# Designing an antibody around a lysine on an AAA domain protein

A lysine, with its long flexible stem and positively charged tip, projects from a helix of our target, an AAA domain-containing protein from Halobacteroidaceae. The binder is an antibody Fv. All structures here are computer models, and the binding outcomes are predictions drawn from them, not measurements.

Target: MDKIGIDILIVGICASGKSSVVKRLNELGFKARACAQEHSCVKSFWAKLDPDVLVALDCSYDTIKERRNVQWGEKRIKVQKERLKDALENCDLYLKTDHLTLEETVDKIIEYLTSEGLIEGGESSIKGVG

Starting binder: VH: QVQLQESGPGLVAPSQSLSITCTVSGFSLTDYHVNWVRQPPGKGLEWLGMILFNGHTSYNSALKSRLSISKDNSKSQVFLKMNSLHTDDTARYYCAREDDRGFDYWGQGTTLTVSS VL: DIVLTQSPASLSASVGETVTITCRASGNVRKFLAWYQQKQGKSPQLLVYSASKLADGVPSRFSGSGSGTQYSLKINSLQPEDFGSYYCQHSYGKTDTFGGGTKLEIK

Numbering is sequential along each chain. Binder residues are marked heavy or light, and unmarked residues belong to the target.

That lysine, Lys48, begins with salt bridges to heavy Glu98 and light Asp96, while heavy Met50 and Leu52 lie against it.

## Design 1: heavy Leu52Tyr/light Arg30Gln

Would dropping this design mean missing a better binder?

Result: No, predicted binding falls far below the starting design's, which stays in place. Heavy Leu52 in CDR-H2 rests on Lys48, while light Arg30 in CDR-L1 touches Trp46 and pairs with Asp92. The variant has no reliable pose, so crowding and a lost salt bridge are only possible explanations.

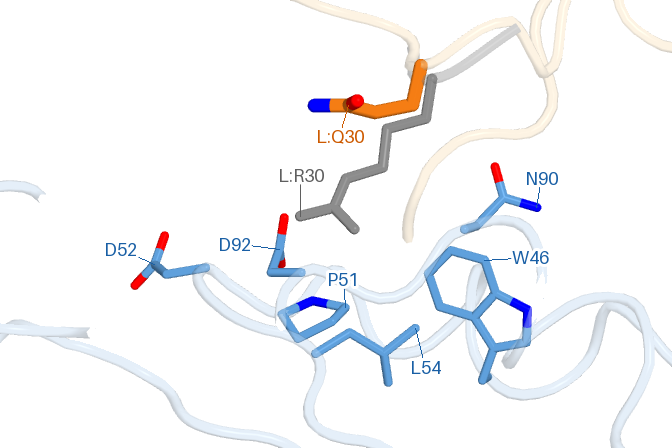
Light Arg30Gln overlaid on the earlier pose near Trp46 and Asp92, with the old side chain gray, the new one orange and target residues blue. Here and below, any dashes link polar atoms that lie close in one sampled model; the discussion ignores those that don't recur across predictions.

## Design 2: heavy Asp31Ile/light Tyr92Asn

Would you call this a stronger or weaker binder?

Result: Much weaker, by prediction, with no dependable pose. Heavy Asp31 in CDR-H1 only grazes Cys41 and Val42, but light Tyr92 in CDR-L3 spreads across Trp46, Ala47 and Asp50. Small asparagine may cover that surface poorly.

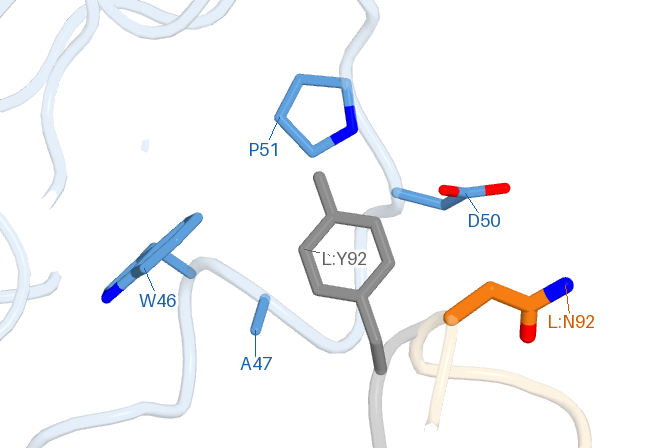
Light Tyr92Asn beside Trp46, Ala47 and Asp50.

## Design 3: light Tyr92Pro/Gly93Tyr

Would this bind any differently from the best design so far?

Result: Yes, far more weakly in the model, which cannot place it convincingly. Light Gly93 normally makes a backbone hydrogen bond with Ala47. Rigid proline beside bulky tyrosine could distort that loop.

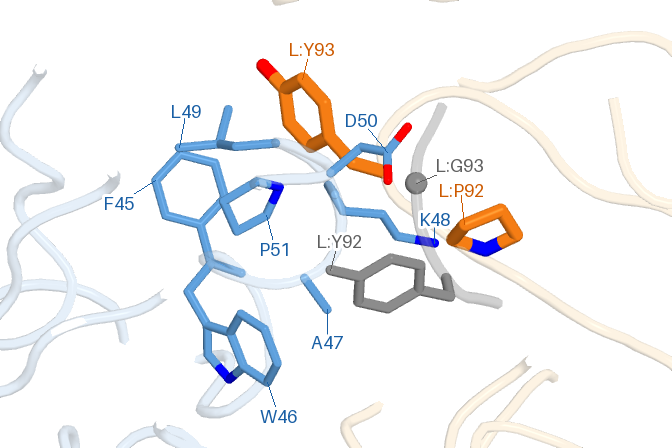
Light Tyr92Pro/Gly93Tyr overlaid on the earlier pose near Trp46, Ala47 and Asp50.

## Design 4: heavy Phe53Val/light Tyr92Asp

Would we lose a better binder by skipping this pair?

Result: No, computed binding declines steeply and the pose is uncertain. Heavy Phe53 in CDR-H2 covers Ser40 and Phe45. Both replacements remove packing rings, and light Asp92 might also repel Asp50.

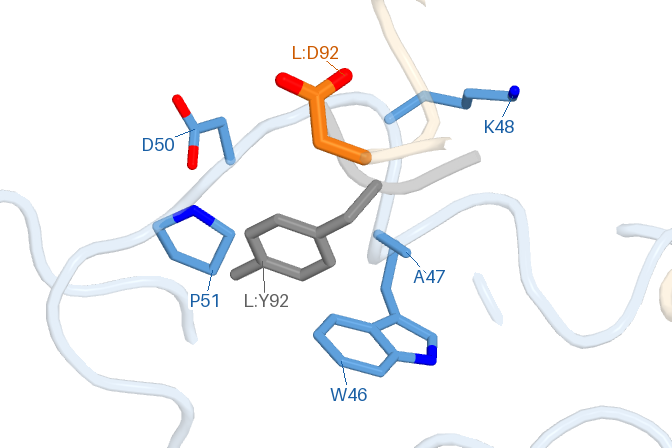
Light Tyr92Asp overlaid on the earlier pose near Trp46, Ala47 and Asp50.

## Design 5: heavy His33Phe/light Ser91Thr

Do these replacements strengthen or weaken binding?

Result: They strengthen predicted binding, making this the best design so far. In CDR-H1, heavy His33 touches only Val42, whereas phenylalanine also reaches Phe45 and Lys48, plausibly suiting their nonpolar surfaces. Light Thr91 retains the backbone hydrogen bond to Lys48. Elsewhere, light Tyr92 gains a hydrogen bond to Asp50 and heavy Leu52 leaves Lys48. Neither replacement can be credited alone.

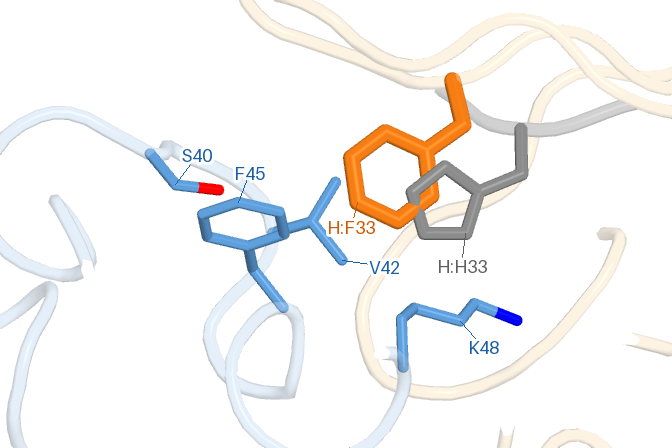
Heavy His33Phe among Val42, Phe45 and Lys48.

## Design 6: light Tyr92Arg/Asp96Asn

Would this pair change how well the antibody binds?

Result: Essentially no, the model says, so we keep Design 5. Light Arg92 gives up Ala47 but forms a salt bridge with Asp50 and a hydrogen bond to Pro51's backbone. Light Asn96 trades its predecessor's salt bridge with Lys48 for a hydrogen bond. Gains and losses may cancel.

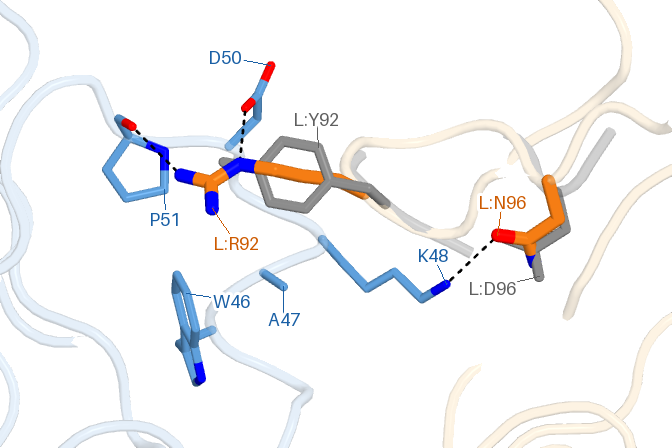
Light Tyr92Arg/Asp96Asn near Trp46, Lys48, Asp50 and Pro51.

## Design 7: heavy Asp31Leu/light Lys94Asn

Would discarding this design cost us a better binder?

Result: Yes, it is predicted to bind better and becomes the best design so far. Heavy Leu31 keeps the aspartate's contact with Cys41 and adds a backbone hydrogen bond, while heavy Tyr32 also settles against Cys41. Light position 94 only brushes Lys48 before and after. Nonpolar cover for the cysteine may help, as may removing a positive charge near Lys48.

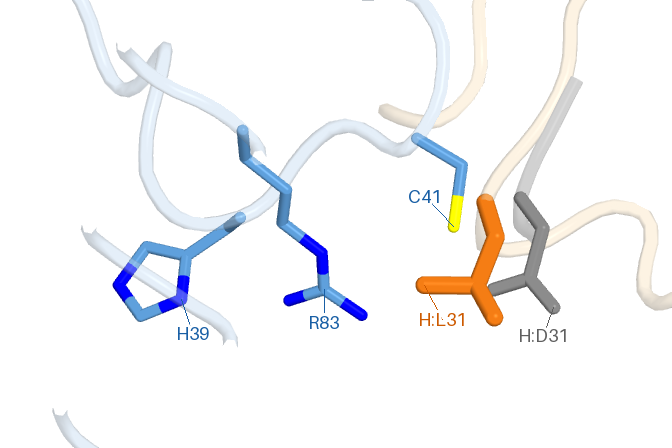
Heavy Asp31Leu near His39, Cys41 and Arg83.

## Design 8: heavy Asp99Tyr/light Thr91Gln

Stronger or weaker than Design 7?

Result: Far weaker in the prediction, so Design 7 stays. In CDR-H3, heavy Asp99 hardly reaches Val42, whereas tyrosine contacts Cys41, and heavy Arg101 gains a salt bridge with Asp86. However, light Gln91 loses the backbone hydrogen bond to Lys48, and heavy Phe53 leaves His39. Those losses may outweigh the additions.

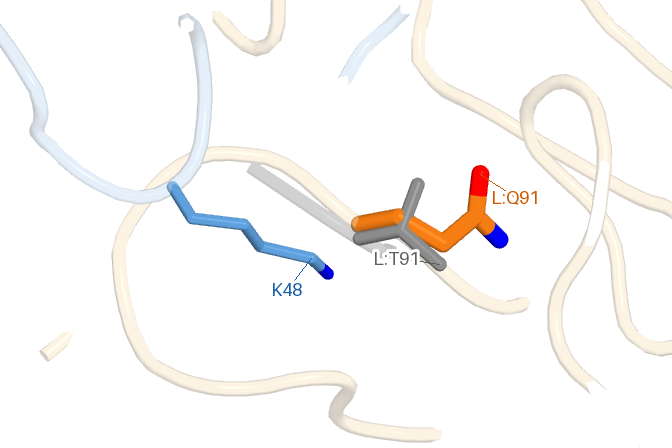
Light Thr91Gln beside Lys48.

## Design 9: heavy Met50Val/Leu52Val

Would these valines make any difference?

Result: Yes, modeled binding is much weaker. Heavy Val52 still meets Phe45 as leucine does, but heavy Val50 lacks methionine's steady contact with Lys48. Light Thr91 loses its hydrogen bond there too, suggesting that methionine's length helps position the lysine.

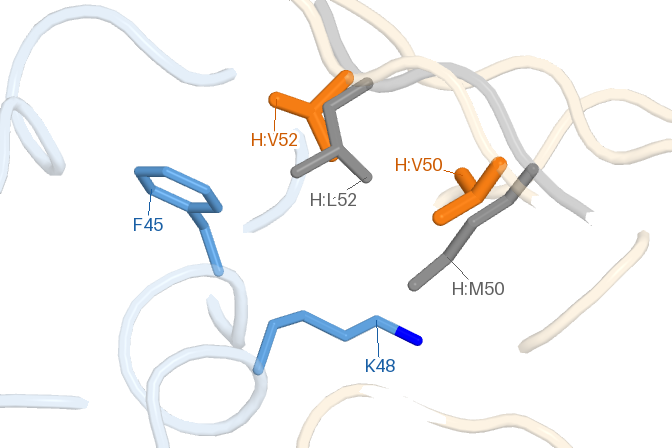
Heavy Met50Val/Leu52Val near Phe45 and Lys48.

## Design 10: heavy Asp100Thr/light Phe32Tyr

If we set this one aside, do we miss a better binder?

Result: Yes, predicted binding improves, and it becomes the best design so far. In CDR-H3, heavy Thr100 keeps the aspartate's contact with Lys43 and adds a hydrogen bond to its backbone. In CDR-L1, light Tyr32 retains Ser44 and Ala47, gives up Trp46 and hydrogen-bonds to Asp86. Both new hydroxyls seem well placed, though their contributions cannot be separated.

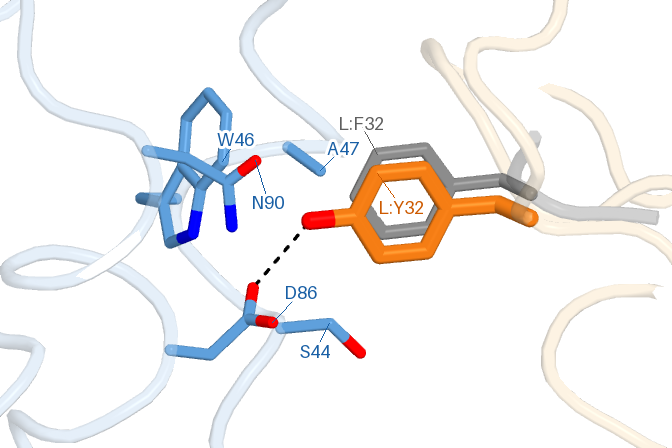
Light Phe32Tyr near Ser44, Trp46, Ala47 and Asp86.

## Design 11: heavy Asp99Leu/light Tyr32Asp

Do you expect stronger or weaker binding?

Result: Far weaker, as computed, with no trustworthy pose, so Design 10 stays. Heavy Asp99 has little target contact to lose, though it might support its loop. Light Asp32 removes the ring over Ser44 and Ala47 and could repel Asp86.

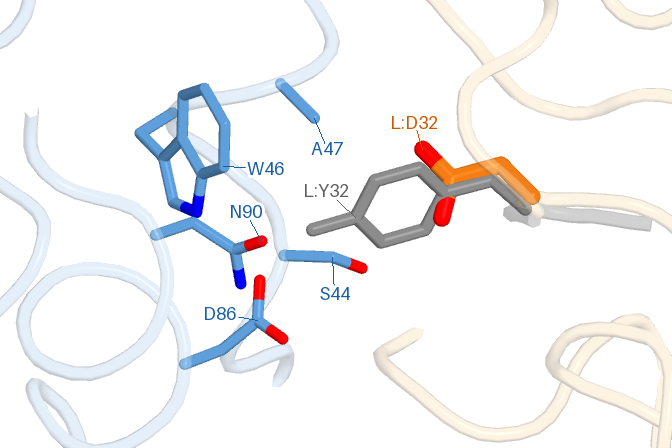
Light Tyr32Asp overlaid on the earlier pose near Ser44, Ala47 and Asp86.

## Design 12: heavy Phe53Val/light Gly93Asp

Would this behave differently from the best design so far?

Result: Yes, predicted binding drops sharply, and no convincing pose emerges. Valine probably cannot span His39, Ser40 and Phe45 as heavy Phe53 does. Light Asp93 may disturb the backbone bond with Ala47 or repel Asp50.

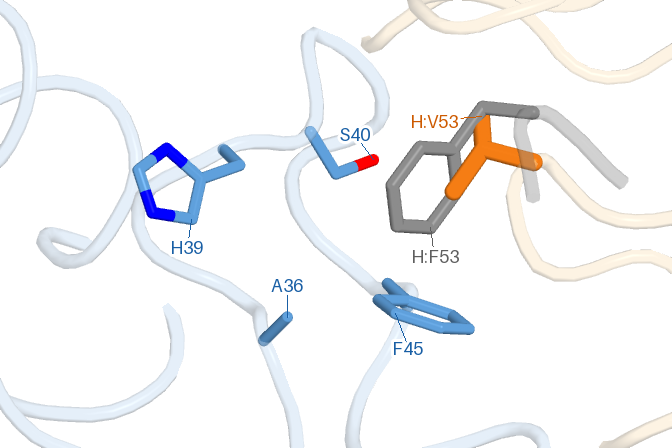
Heavy Phe53Val near His39, Ser40 and Phe45.

## Design 13: heavy Met50Ser/light Gly93Gln

Would passing over this pair forfeit a better binder?

Result: No, expected binding declines. Light Gln93 preserves the backbone bond with Ala47 and hydrogen-bonds to Asp50, although light Tyr92 stops packing there. Heavy Ser50 loses methionine's hold on Lys48, and light Thr91's bond disappears, again suggesting that a short side chain leaves the lysine unsupported.

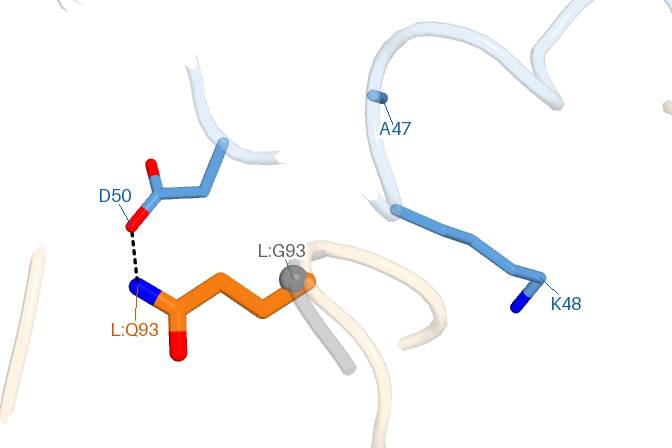
Light Gly93Gln near Ala47, Lys48 and Asp50.

## Design 14: heavy Tyr32Met/light Asp96Glu

Is the resulting binder stronger or weaker?

Result: Much weaker, by prediction. Heavy Met32 still touches Cys41 and light Glu96 still pairs with Lys48, so their contacts do not explain the drop. Heavy Met50 does lose Lys48, perhaps because the longer glutamate shifts the lysine.

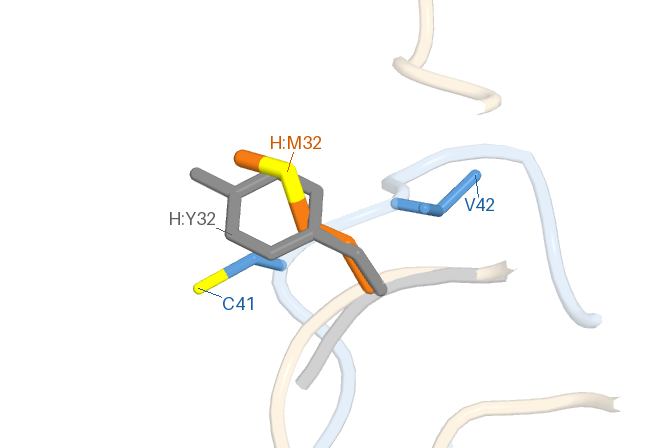
Heavy Tyr32Met beside Cys41 and Val42.

## Design 15: heavy Phe53Val/light Tyr32Arg

Would these replacements alter binding?

Result: Yes, the model predicts weaker binding. Heavy Val53 keeps Phe45 but loses His39 and Ser40, while heavy Leu52 regains Lys48. Light Arg32 forms a salt bridge with Asp86 but leaves Ser44 and Ala47. The charge pairing apparently cannot repay the lost ring packing.

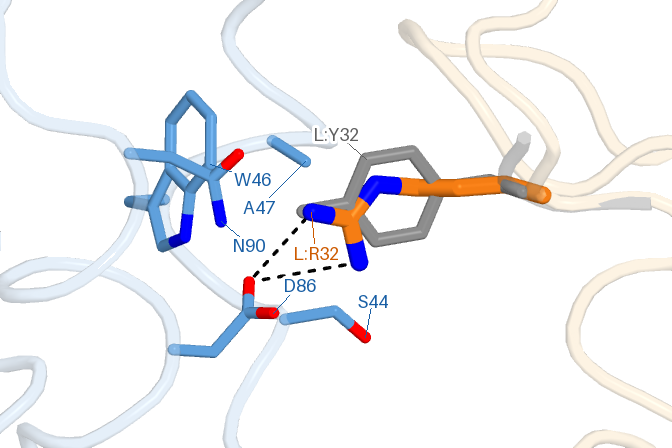
Light Tyr32Arg near Ser44, Ala47 and Asp86.

## What this target wants

Design 10 is the overall best, with a confidently modeled interface and far better predicted binding than the start. It carries heavy Asp31Leu/His33Phe/Asp100Thr and light Phe32Tyr/Ser91Thr/Lys94Asn.

Final binder: VH: QVQLQESGPGLVAPSQSLSITCTVSGFSLTLYFVNWVRQPPGKGLEWLGMILFNGHTSYNSALKSRLSISKDNSKSQVFLKMNSLHTDDTARYYCAREDTRGFDYWGQGTTLTVSS VL: DIVLTQSPASLSASVGETVTITCRASGNVRKYLAWYQQKQGKSPQLLVYSASKLADGVPSRFSGSGSGTQYSLKINSLQPEDFGSYYCQHTYGNTDTFGGGTKLEIK

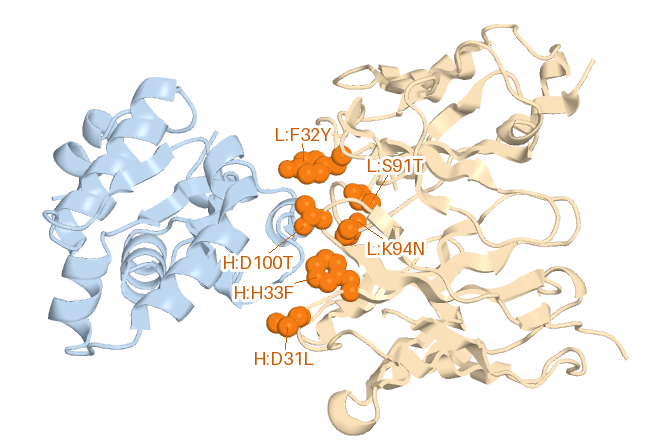
The final complex, with the target pale blue, the binder pale orange and side chains that differ from the start as orange spheres.

The predictions favor enclosing Lys48 with nonpolar heavy Phe33 and Met50, acidic heavy Glu98 and light Asp96, and backbone hydrogen bonds from light Thr91 and Asn94. Neutral asparagine at light 96 is tolerated alongside light Arg92.

Around that center, they favor heavy Leu31 and Tyr32 against Cys41, aromatic heavy Phe53 over His39, Ser40 and Phe45, and small, polar heavy Thr100 at Lys43. Tyrosines at light 32 and 92 combine packing with hydrogen bonds to Asp86 and Asp50, while light Gly93 meets Ala47's backbone.

They disfavor shortening heavy Met50 or Phe53, placing acids at light 32, 92 or 93, and introducing longer side chains at light 91 or 96. Because every replacement comes in a pair, these preferences for individual positions remain inferences.